# An antibody Fv against an acidic face of CutA

How does an antibody grip a surface crowded with carboxylates? This site on CutA, the periplasmic divalent cation tolerance protein of Streptomyces lividans, mixes acids such as aspartate and glutamate with aromatic rings. A binder must compensate for stripping water from the charges while fitting against the rings. Every structure and binding effect described here was computed, not measured.

Target sequence: MDHEIVIAQTTSDDEEQAKSLARGAVESKLAAGVHIDAPITAFYWWQGKVEAAQEWRISYMTSSDRLPALEAWLHERHPYDVPQWVTLPVTGGSEAYLSWVVDETRPQ

Starting Fv: VH: QVQLVESGGGVVQPGRSLRLSCAASGFPVSKYAMHWVRQAPGKGLEWVALIRRDPNYKYYSDSVKGRFTISRDNSKNTLYLQLKSLRPDDTAVYYCVGAESKRYTSMFKHWGQGTLVTVSS VL: DIQMTQSPSSLSASIGDRVTITCRASRHIKNRLNWYQHKPGRAPKLLIYEASKLEAGVPSRFSGSGSGTDFTFTISSLQPEDFATYYCQQGYGIRSAFGGGTKVDIK

Numbering is sequential along each chain. Antibody residues are marked heavy or light; the rest belong to CutA.

## Heavy CDR3 and its neighbours

The first mutant combined heavy R53K and R103F. Heavy Arg53 had touched Trp46, Val82 and the Asp81 backbone region, while heavy Arg103 paired with Glu55 and lay against Tyr80. The changes improved predicted binding and were kept. The lysine gave up Trp46, but the phenylalanine contacted Asp13, Tyr44, Ala53, Glu55 and Tyr80 and bonded backbone-to-backbone with Asp81. Heavy Lys102 also reached Glu51. A better-seated loop probably outweighed the lost salt bridge.

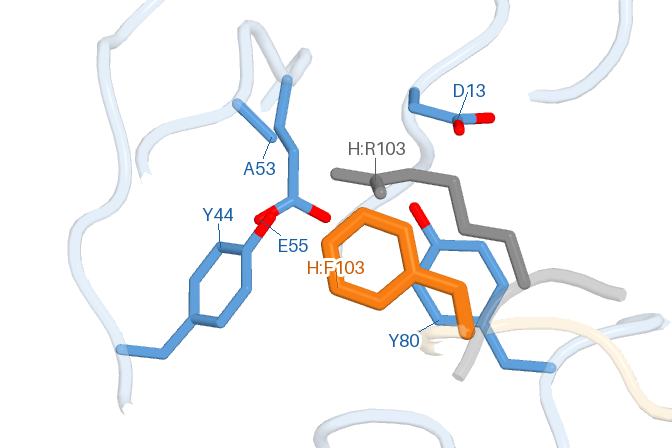
Heavy R103F beside Asp13, Tyr44, Glu55 and Tyr80, with the old side chain gray, the new orange and the target blue. Here and below, any dashes link polar atoms that lie close in one sampled model; the text goes by what most predictions agree on, which may be fewer bonds.

Heavy E100N and F103L altered a hydrogen-bond partner of Gln47 and that new ring. Predicted engagement fell far below the best design so far. The asparagine's backbone bonded to Trp46, the leucine retained only Tyr44 and Tyr80, and the Glu51 salt bridge disappeared. Leucine probably covered this patch less fully.

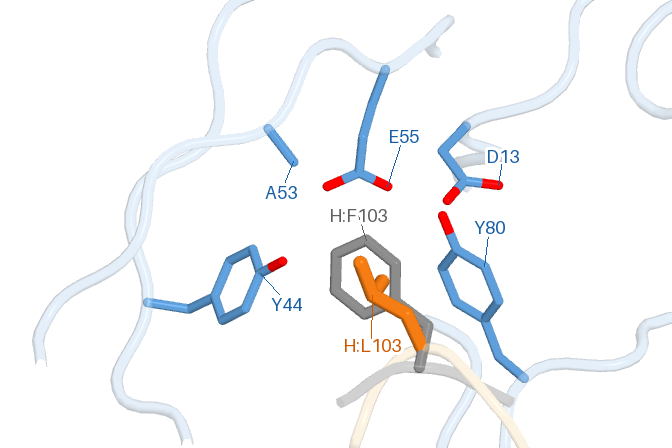
Heavy F103L among Asp13, Tyr44, Ala53, Glu55 and Tyr80.

Heavy Y59N, K102I and Y104F replaced residues bonded, respectively, to the His75 backbone, to Tyr44 and Glu51, and to Asp13. In the model, this mutant badly underperformed. The asparagine made no lasting contact, the isoleucine kept only packing against Tyr44 and Trp46, and heavy Phe104 shifted toward Tyr44 and Ala53. Losing polar anchors plausibly disturbed the fit.

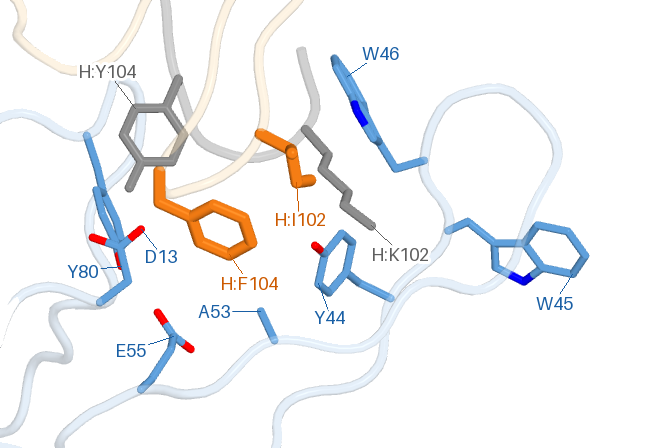
Heavy Y104F and K102I near Asp13, Tyr44, Trp46 and Tyr80, with the old binder overlaid on the new pose.

Heavy R52Y, Y59F and F103V changed the arginine bonding to the His78 and Tyr80 backbone, the tyrosine bonding to His75, and the ring against Tyr44. With all three included, the binder was expected to do far worse. No reliable pose emerged, leaving the cause uncertain.

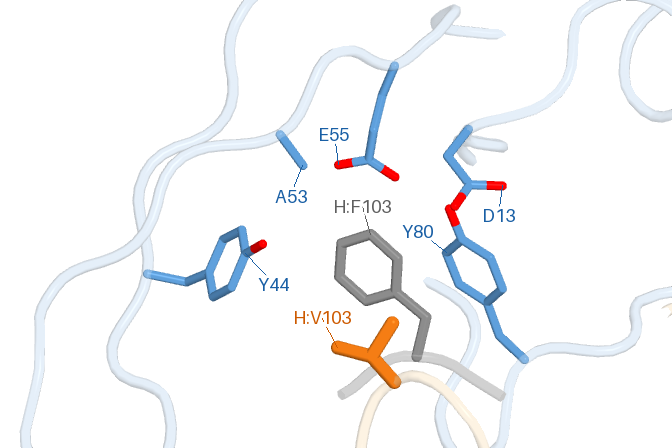
Heavy F103V, placed on the earlier pose, near Tyr44, Ala53, Glu55 and Tyr80.

Heavy K102E reversed the charge facing Glu51, while light G93E replaced a glycine that grazed Pro79. The pair greatly weakened predicted binding. The complex could not be modelled confidently, though adding carboxylates to an acidic interface would plausibly cause repulsion.

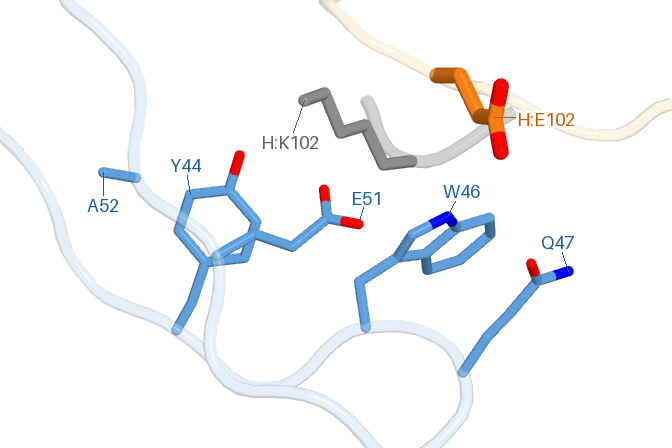
Heavy K102E, placed on the earlier pose, near Tyr44, Trp46 and Glu51.

Heavy F103L, at the ring between Tyr44 and Tyr80, came next with light R32A, at the salt bridge to Asp13. Computed engagement was sharply reduced. Without a dependable pose, the effects of the two substitutions could not be traced.

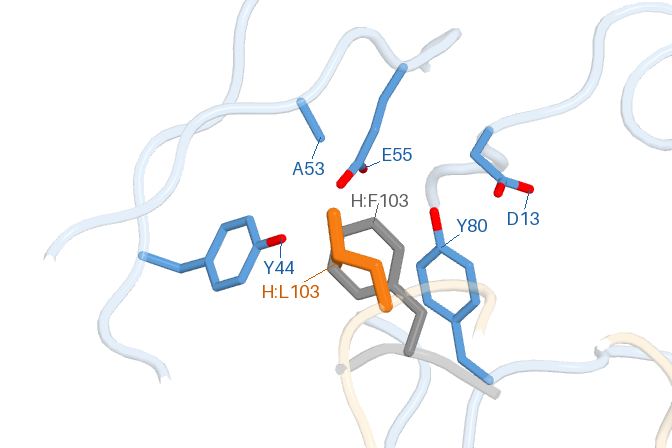
Heavy F103L near Asp13, Tyr44, Glu55 and Tyr80.

## Around the Pro79–Asp81 loop

Heavy R52H and T105L changed two residues resting on Asp81, the arginine also bonding to the His78 and Tyr80 backbone. This mutant's predicted binding trailed the best design so far by a wide margin. Its placement was uncertain, but histidine may be too short to reach those backbone groups.

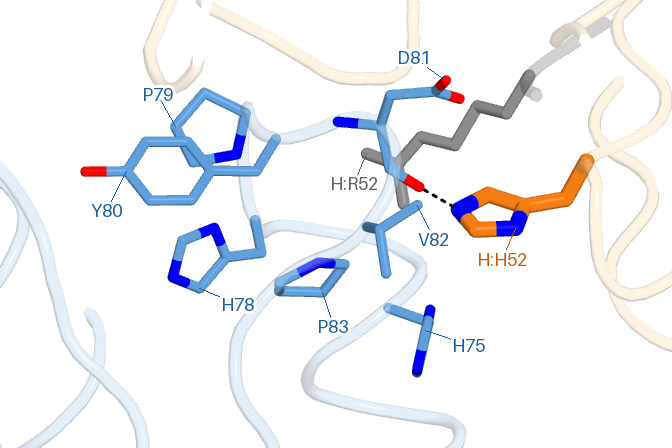
Heavy R52H beside His78, Pro79, Tyr80 and Asp81.

Heavy Y32F and Y104L replaced one tyrosine that brushed Asp81 and another that bonded to Asp13 and covered Pro79 and Tyr80. Carrying both, the binder was expected to underperform. The phenylalanine stayed peripheral, while the leucine kept Pro79 and Tyr80 but lost Asp13. That loss probably outweighed a new salt bridge from heavy Lys53 to Asp81.

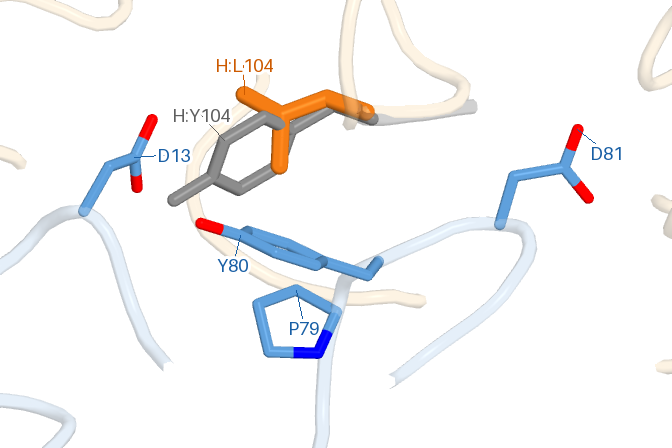
Heavy Y104L beside Asp13, Pro79 and Tyr80.

Heavy K53R and T105P, both at residues touching Asp81, came with light R95K, which lay clear of the target. Together they improved predicted binding and were carried forward. The restored arginine formed a salt bridge with Asp81, the proline kept the threonine's contact, and light Lys95 remained uninvolved. The ion pair may have helped, as might a stiffer CDR3.

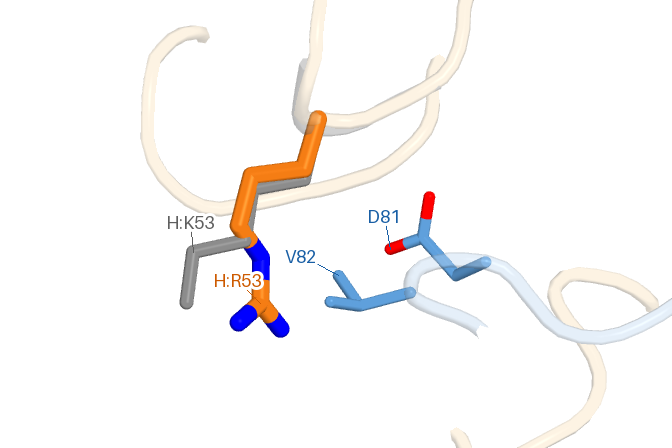
Heavy K53R beside Asp81 and Val82.

Heavy E100R and Y104V changed a glutamate skimming Trp46 and Gln47 and the tyrosine spanning Asp13, Pro79 and Tyr80. Modelled engagement dropped steeply. The arginine's backbone bonded to Trp46 and Gln47, but the valine lost contact, and CDR3's Glu51 salt bridge and Asp81 backbone bond vanished. Extra positive charge apparently could not rescue a poorer fit.

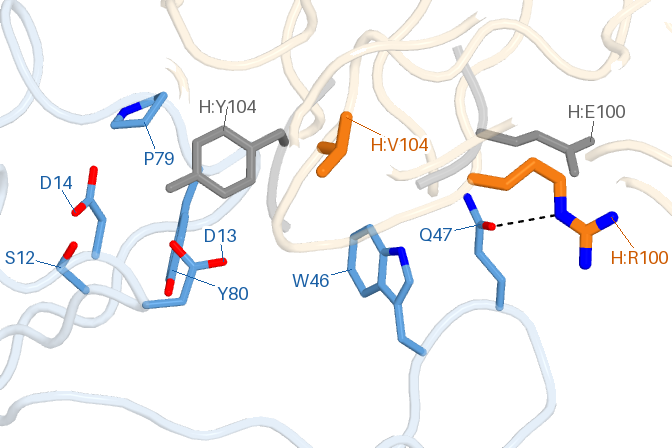
Heavy Y104V and E100R with Asp13, Trp46, Gln47, Pro79 and Tyr80.

## The Asp13–Asp14 edge and adjoining CDR3

Heavy Y57F and F103T, with light K30S, changed contacts to His75, the Tyr44 patch and Asp13–Asp14, respectively. The mutant fell short of the best design so far in predicted binding. Heavy Phe57 kept His75, and light Ser30 bonded to Asp14. Heavy Thr103 bonded to Asp13 and touched Tyr80, but heavy Tyr104 lost Asp13. Threonine was probably too small to replace the ring.

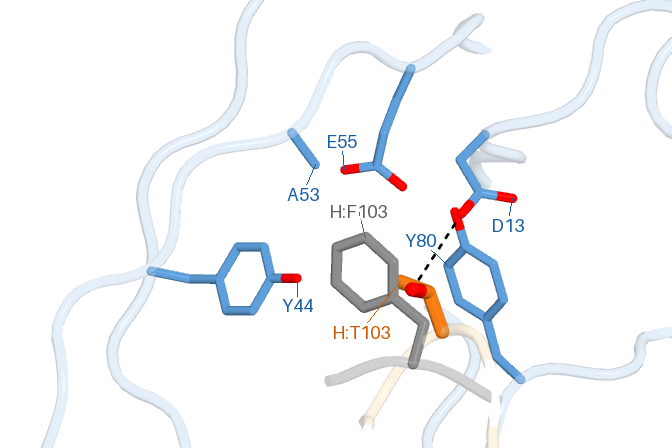
Heavy F103T among Asp13, Tyr44, Glu55 and Tyr80.

Heavy K31E altered a residue without lasting contacts, while light K30N and R32K changed partners of Asp13's backbone and carboxylate, respectively. With these included, the binder was predicted to outbind the best design so far, and it took that place. Light Asn30 hydrogen-bonded to Asp14, light Lys32 preserved the salt bridge, and heavy Glu31 stayed clear. The shorter amide may suit Asp14, although the contacts only partly explained the gain.

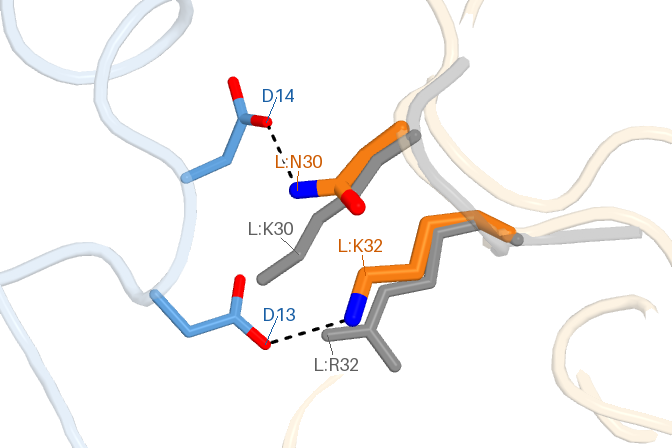
Light K30N and R32K beside Asp13 and Asp14.

Heavy A33V, F103L and Y104D replaced an alanine grazing Asp81 and both rings flanking Tyr80. They severely weakened computed binding. The valine met Asp81, but the leucine lost Ala53 and Glu55, and the aspartate made no stable contact. A carboxylate was probably unwelcome near Asp13.

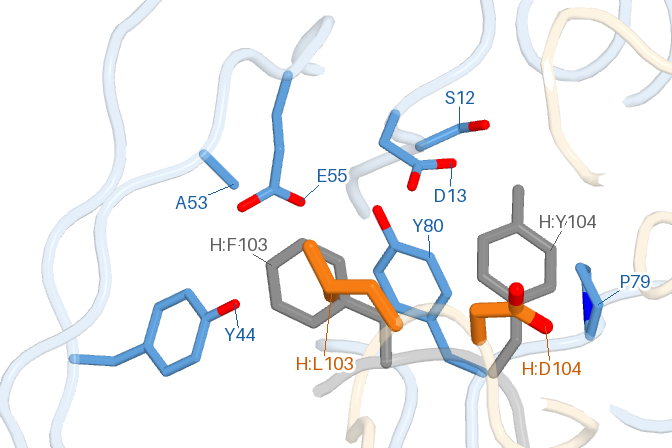
Heavy F103L and Y104D near Asp13, Tyr44, Pro79 and Tyr80.

Heavy R52K, K102P and F103H changed the residues holding the His78 and Tyr80 backbone, Glu51 and the Tyr44 patch. Predicted engagement was reduced. Heavy Lys52 reproduced the arginine's bonds, but the proline lost Glu51 and Tyr44, and the histidine missed Ala53 and Glu55. The likelier trouble therefore lay in CDR3.

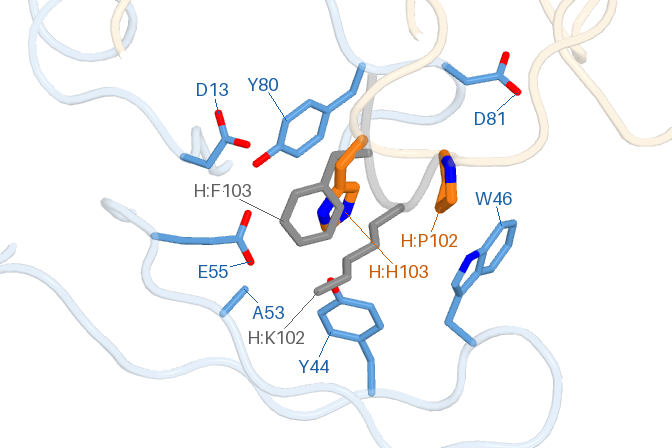
Heavy F103H and K102P near Tyr44, Trp46, Tyr80 and Asp81.

## The rim of the interface

Heavy Y59I and S101N joined light Y92N. The old residues had, respectively, bonded to the His75 backbone, brushed Trp46, and bonded to Asp14 and the Gln17 backbone. This mutant underperformed the best design so far in the prediction. The isoleucine lost contact, both asparagines were marginal, and light His28 released Asp14 and Glu16. The tyrosines' reach probably mattered.

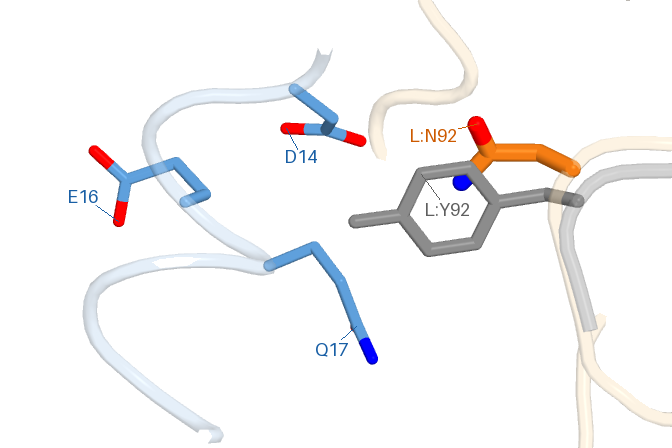
Light Y92N near Asp14, Glu16 and Gln17.

Heavy R53Q and Y57L replaced the salt-bridge partner of Asp81 and a ring against His75. With both present, the binder was expected to fare far worse. The glutamine kept the backbone hydrogen bond but not the ion pair, the leucine touched His75 and Glu76, and heavy Phe103 lost Ala53 and Glu55. Removing the charge beside Asp81 may have loosened the interface.

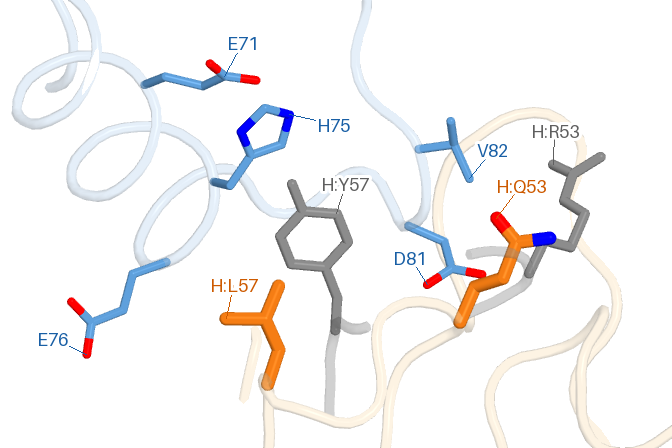
Heavy R53Q and Y57L with His75, Glu76, Asp81 and Val82.

Heavy P105L, light K32N and light Y92R changed contacts to Tyr80–Asp81, Asp13, and Asp14 and Gln17, respectively. They weakened predicted binding greatly. The leucine added Pro79 and the arginine paired with Asp14, but the asparagine let go of Asp13, while light His28 and Asn30 lost their Asp14 bonds. One new salt bridge seemingly could not replace that network.

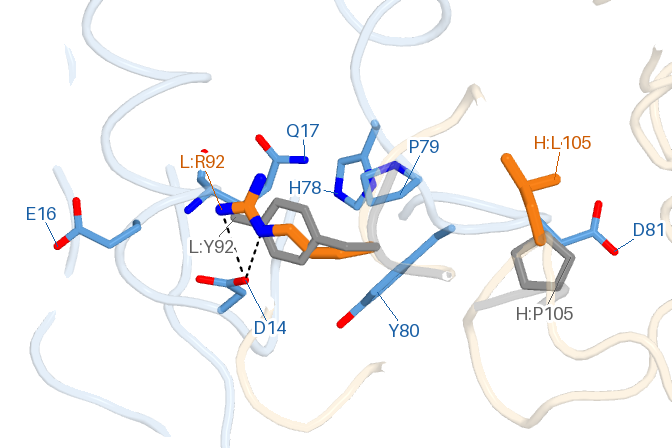
Light Y92R and heavy P105L near Asp14, Gln17, Pro79, Tyr80 and Asp81.

## What the site asks of a binder

The best design overall carried heavy K31E, R103F and T105P and light K30N, R32K and R95K, with heavy Arg53 restored. Its modelled interface was confident, and its predicted binding far exceeded the start's.

Final Fv: VH: QVQLVESGGGVVQPGRSLRLSCAASGFPVSEYAMHWVRQAPGKGLEWVALIRRDPNYKYYSDSVKGRFTISRDNSKNTLYLQLKSLRPDDTAVYYCVGAESKFYPSMFKHWGQGTLVTVSS VL: DIQMTQSPSSLSASIGDRVTITCRASRHINNKLNWYQHKPGRAPKLLIYEASKLEAGVPSRFSGSGSGTDFTFTISSLQPEDFATYYCQQGYGIKSAFGGGTKVDIK

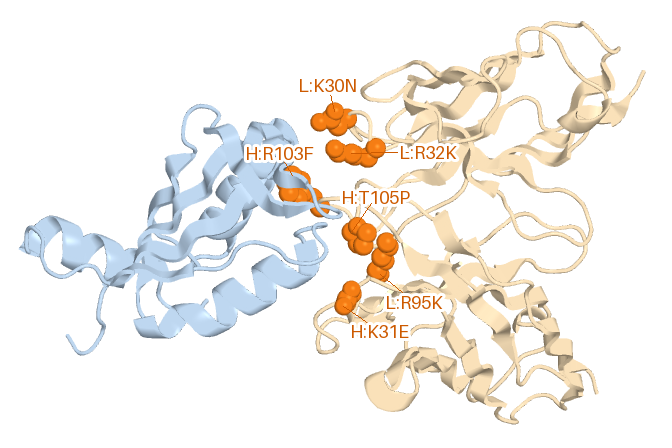
The final complex, with CutA pale blue, the Fv pale orange and side chains differing from the start as orange spheres.

Because changes always came in groups, individual preferences remain inferences. The predictions favored an aromatic core in heavy CDR3: heavy Phe103 across Tyr44, Ala53, Glu55 and Tyr80, and heavy Tyr104 over Pro79 and Tyr80, bonding to Asp13, with heavy Pro105 alongside.

Around that core, they favored cations facing particular acids: heavy Arg53 at Asp81, heavy Lys102 at Glu51 and light Lys32 at Asp13. Hydrogen-bond donors completed the grip, with heavy Arg52 and Tyr59 reaching the backbone between His75 and Tyr80, and light Asn30 and Tyr92 holding Asp14.

The predictions argued against replacing the central rings with smaller side chains, neutralizing the paired cations, or putting acids at heavy 102 and 104. Placement seemed to matter more than net positive charge.